Target, the energy transducer TonB from Mailhella: MEKAEKGRESEVLAVLLQAVEKHKRYPRQGRRSGAEGTCTLMVQVGGDGRVVSCTLAKVSGRSVLDAAAKRLGEKLVGLDVGSSGALKVLIPVHYRLTDR

Starting binder, a 126-residue nanobody: QVQLVETGGGLVQPGGSLRLSCTASGFNFRSSFMRWVRQAPGKGLEWLSGILGDGNTATYADSVKGRFTISRDNAKNTLYLQMNSLQPDDTAVYFCAAKEVYRSGGISKVSGIEYWGQGTQVTVSS

This is the structural model for those sequences.
């Protein structure tokens, strides 16, 4: 029983992490300027299984990357991740020039 | 000592199948988000599939959905990728990657550190 509930949290996290990878976009202005860094998103999932907020918990220090991470977070709000309970997740988003 | 070791790559004809394995050690495999990523010649990294926990939910890029299947065996610390209907544009080095997930203060935290294997070559050619 406890494993089944943890398994559902794991399913929610997998869906959420996949959505982050799917929607991440390296901003063109950042790539041209050579900007690299890491932002951290705070994602809150409500009890109904939907993302209720996604905010920057940590900025990269490069405004073009921080804006890109904020736009990514906006795409996650409202997403149904299938949770049976509320969840808070801290997710680093890396912007490296070797990434697509 | 963290290790991720991919095996199962090789040469296969178009339409063929391969099963990749990634054996892990030195970190908490069961609590890690595991994924497969590939890099075709002259191209950037392409995310393919991911799986977390007991493997109840797997996610896929559109380019491989329906052809590739990710799975994991937590007892063996091993991640798998079954690749069917392979075509020449699937030719790439395939990497296994892992991020640990923790809980602290009631919050799930995804590690900023990502572990990578050295990759295994898959070549699809007639």
């Amino acid at each position: 029983m406890e494993k089944a509930e943890k398994g559902r949290e794991s399913e929610v996290l997998a869906v959420l992490l996949q959505a982050v990878e799917k929607h991440k976009r390296y901003p063109r202005q950042g790539r041209r300027s050579g900007a690299e860094g890491t932002c951290t998103l705070m994602v809150q999932v409500g009890g109904d299984g939907r993302v209720v907020s996604c905010t920057l918990a940590k900025v990269s220090g490069r405004s073009v990357l921080d804006a890109a991470a904020k736009r990514l977070g906006e795409k996650l709000v409202g997403l149904d991740v299938g949770s049976s309970g509320a969840l808070k997740v801290l997710i680093p988003v890396h912007y490296r020039l070797t990434d697509r | 000592q963290v290790q991720l070791v991919e095996t199962g790559g090789g040469l296969v004809q178009p339409g063929g199948s391969l099963r990749l394995s990634c054996t892990a050690s030195g970190f908490n495999f069961r609590s890690s988000f595991m994924r497969w990523v590939r890099q075709a010649p002259g191209k950037g990294l392409e995310w393919l599939s991911g799986i977390l926990g007991d493997g109840n939910t797997a996610t896929y890029a559109d380019s491989v959905k329906g052809r590739f299947t990710i799975s994991r065996d937590n007892a063996k610390n091993t991640l798998y990728l079954q690749m069917n209907s392979l075509q020449p544009d699937d030719t790439a080095v395939y990497f296994c990657a892992a991020k640990e997930v923790y809980r602290s203060g009631g919050i799930s935290k995804v590690s900023g550190i990502e572990y990578w294997g050295q990759g295994t070559q898959v070549t699809v050619s007639s």

The site comprised a TonB helix, contacted from Glu9 to Glu21, and a neighbouring strand, contacted from Lys88 to His94. Nanobody CDR1, CDR2 and framework residue Trp47 faced the helix, while CDR3 paired with the strand through backbone hydrogen bonds. Binder Arg35 and Arg103 formed salt bridges with TonB Glu21 and Glu9, respectively. Numbering is sequential along each chain and follows no antibody scheme.

All structures and binding outcomes were computed, and none was tested experimentally. Each mutant was built on and ranked against the baseline, the best design up to that point.

F33I/V110Y altered binder Phe33, which lay against TonB Ala14 and Leu17, and binder Val110, which touched TonB Leu17, Ile91 and Pro92 and bonded to the Leu90 backbone. In the prediction, the pair appeared to impair binding severely. The mutant could not be placed reliably on the target, so its contacts could not be read. Reshaping two neighbours of TonB Leu17 at once may have spoiled the fit between helix and strand.

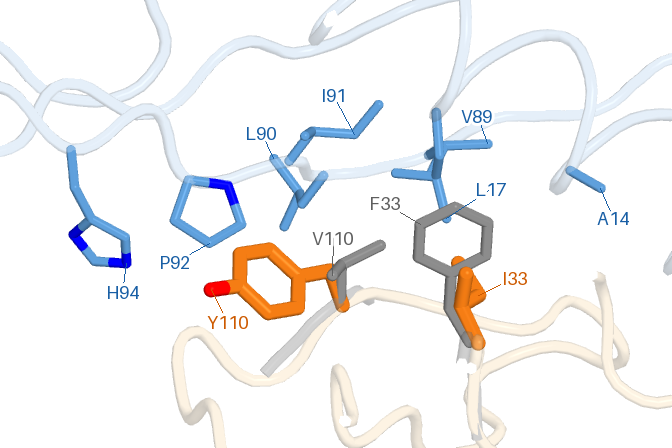
F33I/V110Y overlaid on the starting pose near TonB Ala14, Leu17, Ile91 and Pro92, with old side chains in gray, new ones in orange and target residues in blue. Each close-up shows one of several predicted models, with close polar atoms joined by dashes; some don't hold up in repeat predictions, and the text doesn't count them.

S108I/G112D changed two CDR3 residues. Ser108 had hydrogen-bonded to TonB Glu9, touched Val89 and paired with the backbone of Lys88 and Leu90, while Gly112 had made a backbone hydrogen bond to TonB His94. The pair was predicted to improve binding greatly and became the baseline. Both positions kept their backbone bonds, Ile108 traded the Glu9 bond for contact with TonB Leu13 and Leu87, and binder Glu114 gained a salt bridge to TonB Arg96. Added nonpolar burial or a stiffer loop after the loss of glycine may have helped, but the substitutions were not separated.

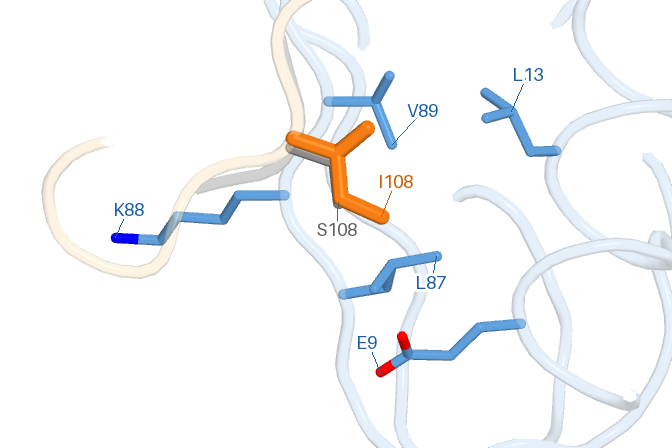
S108I among TonB Glu9, Leu13, Leu87, Lys88 and Val89.

R35K/T57N replaced binder Arg35, which paired with TonB Glu21 but lay near the like-charged Arg96, and binder Thr57, which rested on TonB Glu11 and Ala14. Introduced into the baseline, it produced no net change in predicted binding and was not retained. Lys35 preserved the salt bridge, and Asn57 exchanged the Glu11 contact for a backbone hydrogen bond to TonB Gln18, apparently an even trade.

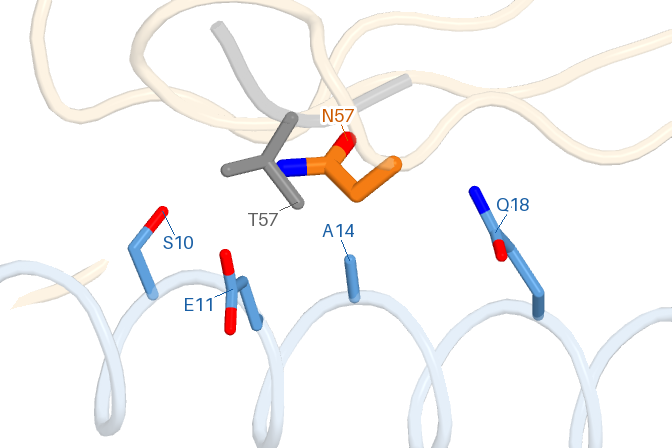
T57N beside TonB Ser10, Glu11, Ala14 and Gln18.

I107W/K109W placed tryptophans in CDR3, where Ile107 had touched TonB Lys88 and Leu90, and Lys109 had touched the same leucine. The modelled pair appeared to impair binding and was set aside. Both rings kept those contacts, and Trp107 also reached TonB Met42, so the contacts offered little explanation. Two bulky rings on the same face of a strand may have been hard to accommodate.

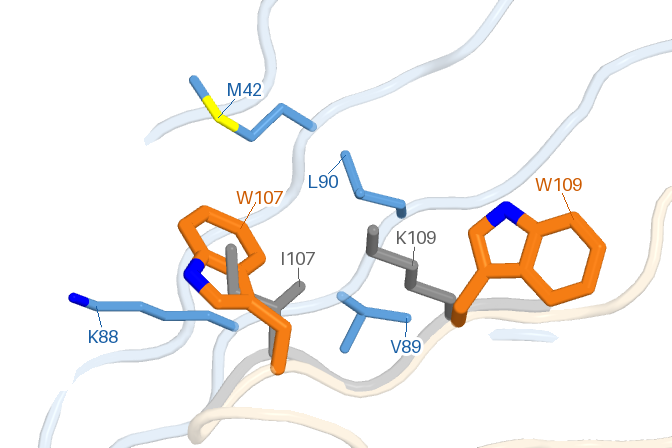
I107W/K109W with TonB Met42, Lys88, Val89 and Leu90.

K109V changed only the binder lysine lying against TonB Leu90. It was predicted to improve binding and was carried forward. Val109 still touched that leucine, while binder Ile107 gained contact with TonB Met42 and binder Val110 with TonB Ile91. Valine is β-branched and favors an extended backbone, so it plausibly steadied the paired strand while offering the leucine a compact nonpolar partner.

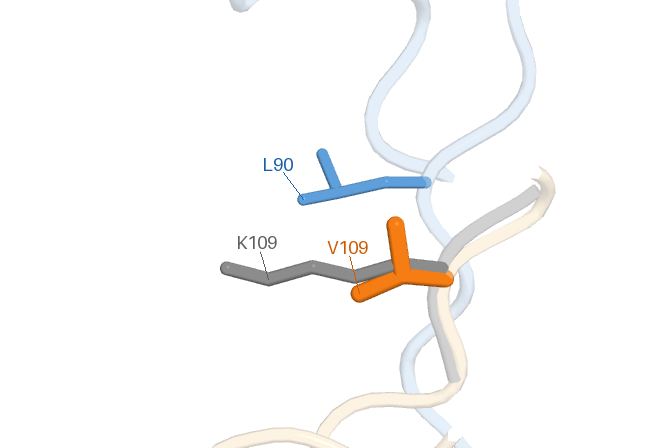
K109V next to TonB Leu90.

D112M replaced the binder aspartate, which in this baseline rested on TonB Pro92. The substitution produced no net change in computed binding, and aspartate was kept. Met112 touched TonB Thr38 as well as Pro92, suggesting that a negative charge was not essential here and that extra nonpolar contact added little.

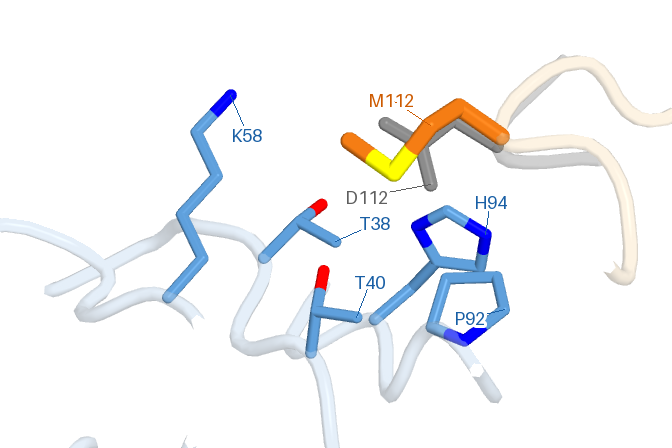
D112M with TonB Thr38, Thr40, Lys58, Pro92 and His94.

F33L/T57N altered binder Phe33, then against TonB Leu17, and binder Thr57, against TonB Glu11 and Ala14. It appeared to have no effect on predicted binding, and the baseline stood. Leu33 still met the leucine, and Asn57 added TonB Ser10 to the contacts threonine had made. An aliphatic side chain seemed able to stand in for the ring at position 33.

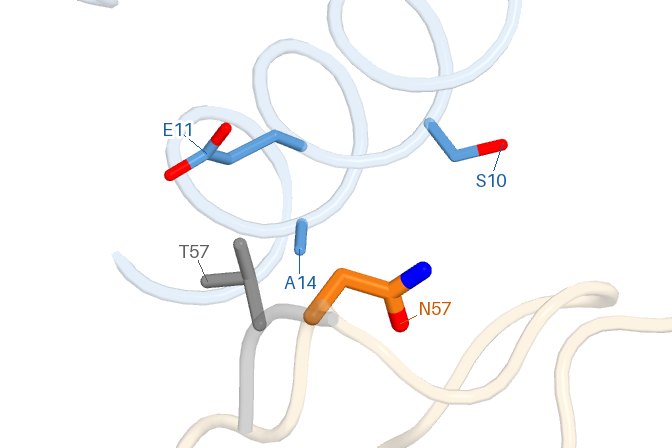
T57N near TonB Ser10, Glu11 and Ala14.

R103K/V109L exchanged binder Arg103, the salt-bridge partner of TonB Glu9, and binder Val109, which touched TonB Leu90. The pair was predicted to weaken binding greatly and was dropped. Both interactions survived, and Lys103 added a backbone bond to TonB Glu2, but the contacts with TonB Met42 and Ile91 that had accompanied valine disappeared. Loss of β-branching may have mattered, although other mutants shed those contacts harmlessly and a cost from the lysine could not be excluded.

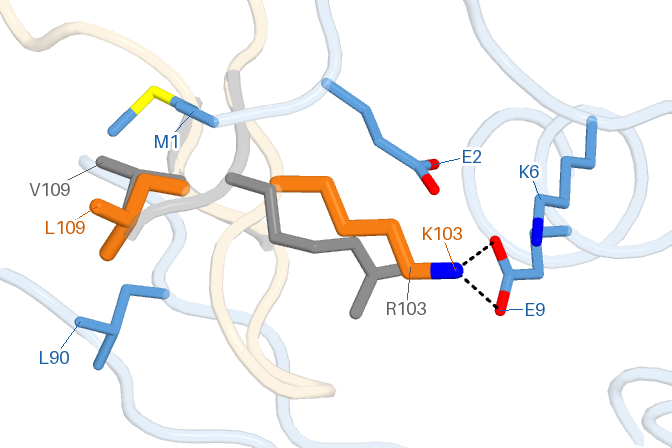
R103K/V109L with TonB Glu2, Lys6, Glu9 and Leu90.

F33M/L52I changed binder Phe33, on TonB Leu17, and binder Leu52, on TonB Ser10 and Leu13. Introduced into the baseline, it left modelled binding about the same and was not adopted. Both new residues kept these contacts, and Ile52 also reached TonB Ala14, while CDR3 lost touch with TonB Met42 and Ile91. This face of the helix seemed to accept several nonpolar shapes.

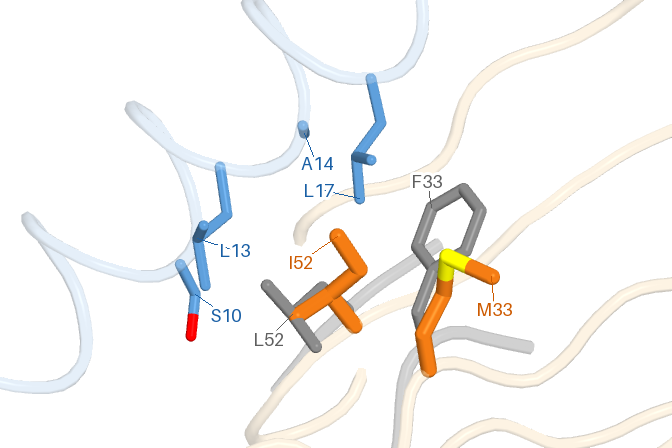
F33M/L52I against TonB Ser10, Leu13, Ala14 and Leu17.

L52F/T57H put rings into CDR2 in place of Leu52, which contacted TonB Ser10 and Leu13, and Thr57, which contacted TonB Glu11 and Ala14. It appeared to have no effect on computed binding and was not carried forward. Phe52 kept the leucine's partners, whereas His57 kept only Glu11. There was evidently room for larger side chains, though no benefit from them.

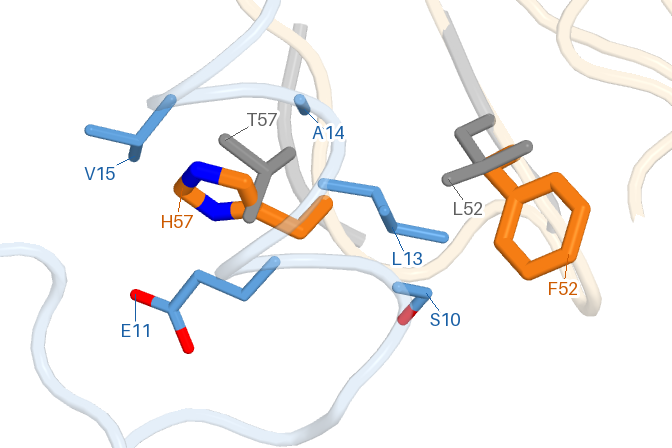
L52F/T57H along TonB Ser10, Glu11, Leu13 and Ala14.

T57N/V101N combined the asparagine substitution of binder Thr57, on TonB Glu11 and Ala14, with one at binder Val101, which only grazed TonB Leu13. It was predicted to weaken binding sharply and was discarded. Asn57 hydrogen-bonded to TonB Ser10, and Asn101 settled against the leucine. Because T57N had been tolerated in two other pairings, V101N was the likelier cause, perhaps through the cost of desolvating an amide beside a nonpolar side chain, but it was not tested alone.

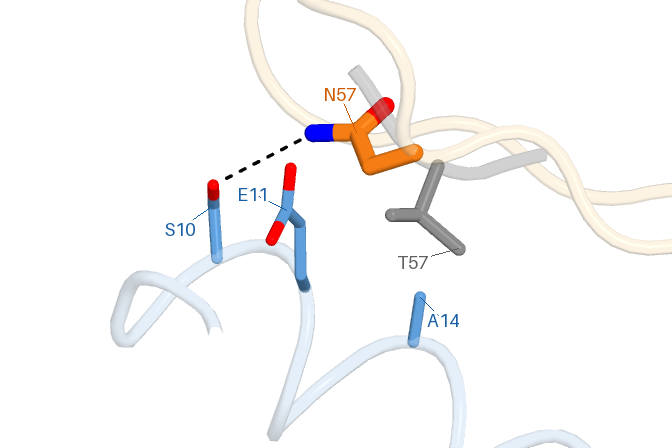
T57N facing TonB Ser10, Glu11 and Ala14.

T59N/D112E altered binder Thr59, which lay on TonB Ala14 and Gln18, and binder Asp112, on TonB Pro92. In the baseline it produced no net change in predicted binding and was not kept. Asn59 added a hydrogen bond to Gln18, and Glu112 left the proline to bond with TonB Thr40 and form a salt bridge with TonB Lys58. These polar interactions may only have repaid the cost of displacing water.

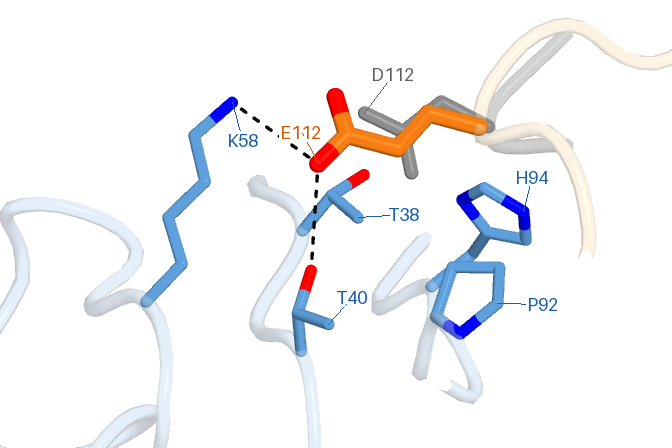
D112E among TonB Thr38, Thr40, Lys58, Pro92 and His94.

G53H/E114Q replaced binder Gly53, in marginal contact with TonB Ser10, and binder Glu114, which paired with TonB Arg96. The mutant appeared to impair binding in the model and was rejected. His53 leaned on the serine, but Gln114 scarcely reached the arginine, and framework contacts with TonB Gln18 and Glu21 were lost. The missing salt bridge was a plausible cause, as was a shift along the helix to make room for histidine.

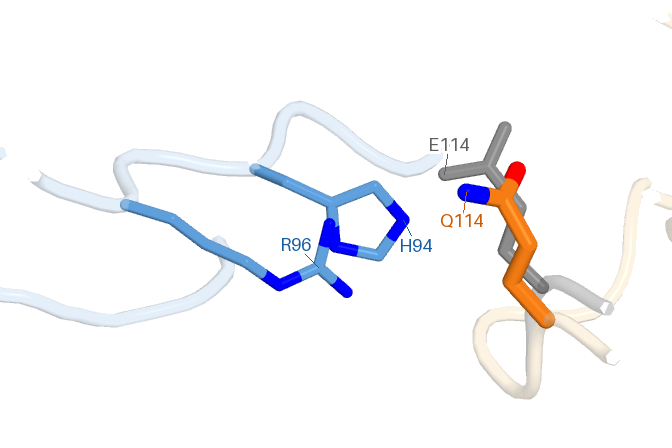
E114Q beside TonB His94 and Arg96.

F33Y/K99N changed binder Phe33, against TonB Leu17, and binder Lys99, which hydrogen-bonded to TonB His94. The pair was predicted to improve binding greatly and became the baseline. Each new residue kept its predecessor's contact. Elsewhere, binder Leu52, Asp54 and Val110 gained contacts with TonB Ala14, Ser10 and Leu13, respectively, while binder Arg35 lost its salt bridge. The nanobody may have seated better on the helix, but neither substitution could be credited individually.

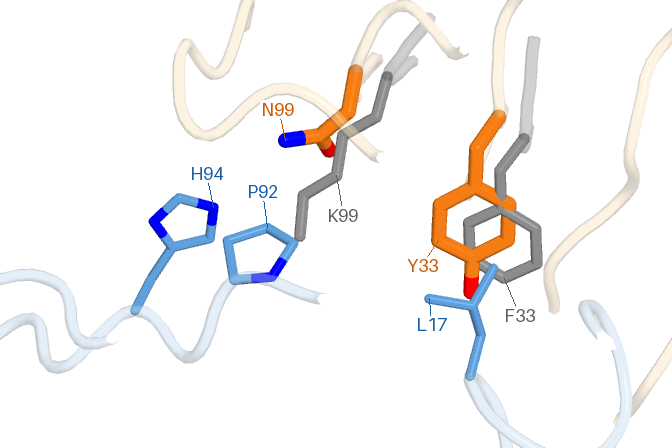
F33Y/K99N with TonB Leu17, Pro92 and His94.

I107T/I108E made two CDR3 residues polar. Ile107 had touched TonB Lys88, Val89 and Leu90, and Ile108 had touched TonB Leu87 and Val89 while pairing with the strand. Introduced into the baseline, the pair produced no net change in predicted binding and was not retained. Thr107 kept its contacts, and Glu108 kept the backbone bonds despite lying near the like-charged TonB Glu9. Backbone pairing therefore seemed more important here than hydrophobicity, which cautioned against attributing the S108I/G112D gain to isoleucine burial alone.

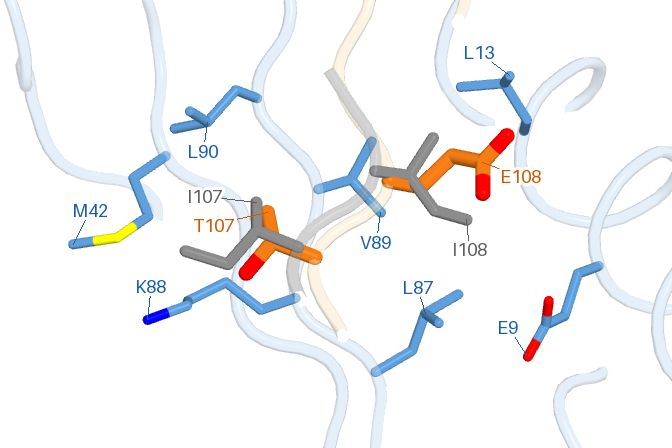
I107T/I108E near TonB Glu9, Leu87, Lys88, Val89 and Leu90.

G55D/R103G replaced binder Gly55, which made a backbone hydrogen bond to TonB Ser10, and binder Arg103, which paired with TonB Glu9. It appeared to impair modelled binding, leaving the baseline unchanged. Neither new residue maintained contact with the target, and binder Asp54 also lost its bond to the serine. Removal of the salt bridge, distortion of the CDR2 turn, or both could account for the loss.

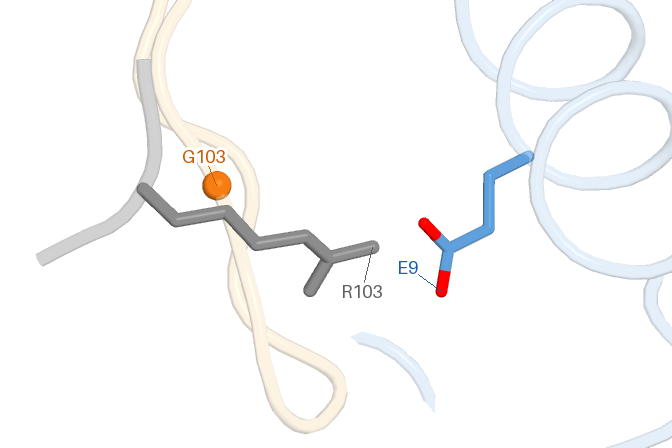
R103G opposite TonB Glu9.

G55Q/V110Y altered binder Gly55, bonded to TonB Ser10, and binder Val110, which touched TonB Leu13 and Pro92 and paired with the Leu90 backbone. It was predicted to weaken binding and was not adopted. Tyr110 kept the backbone bond and lay against TonB Leu17, Ile91 and Pro92, but Gln55 made no lasting contact, and CDR2 lost interactions with TonB Ser10 and Ala14. The turn may have needed glycine, or the tyrosine may have pushed the helix away from CDR2; either reading agreed with the earlier mutants at these positions.

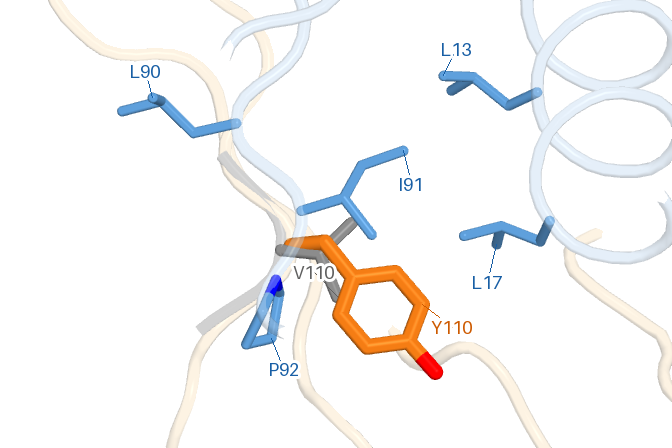
V110Y among TonB Leu13, Leu17, Leu90, Ile91 and Pro92.

The highest-ranked design carried F33Y/K99N/S108I/K109V/G112D. Its interface was modelled with confidence, and its predicted binding was far better than that of the starting nanobody.

Final sequence: QVQLVETGGGLVQPGGSLRLSCTASGFNFRSSYMRWVRQAPGKGLEWLSGILGDGNTATYADSVKGRFTISRDNAKNTLYLQMNSLQPDDTAVYFCAANEVYRSGGIIVVSDIEYWGQGTQVTVSS

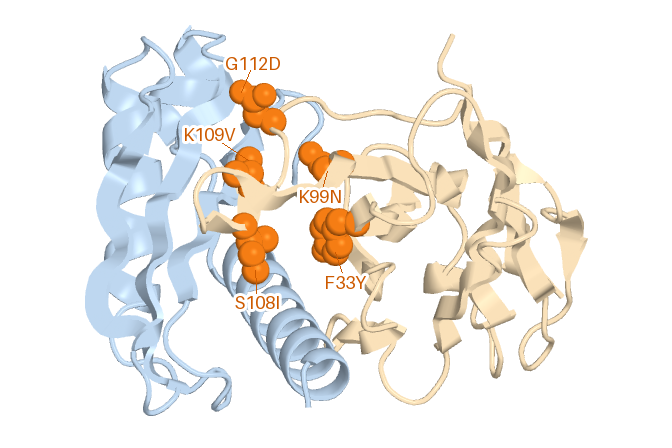
The final complex, with TonB in pale blue, the nanobody in pale orange and the side chains that differ from the start as orange spheres.

Overall, the predictions favored a binder that paired CDR3 with the TonB strand while covering the adjacent helix. Binder positions 108 and 110 supplied the backbone bonds to TonB Lys88 and Leu90. Between them, a compact β-branched residue suited position 109, where valine gave the only gain traced to a single substitution. Tyr33 on TonB Leu17 and Asn99 at TonB His94 were favored as a pair, as were binder Ile108 and Asp112, the latter ultimately pairing with TonB Lys58. The best design also held opposite charges against both ends of the site, with binder Arg103 at TonB Glu9 and binder Glu114 at TonB Arg96, while framework Leu45 and Glu46 engaged TonB Thr98 and Arg100.

The models tolerated varied nonpolar side chains at binder positions 33 and 52, and a wider range at 57, 108 and 112. They favored keeping glycine at 53 and 55 and valine at 101 and 110. The changes to avoid, all inferred from double mutants, were tryptophans at 107 and 109, lysine at 103 together with leucine at 109, tyrosine at 110, asparagine at 101, side chains in place of those CDR2 glycines, and removal of the charge at 103 or 114.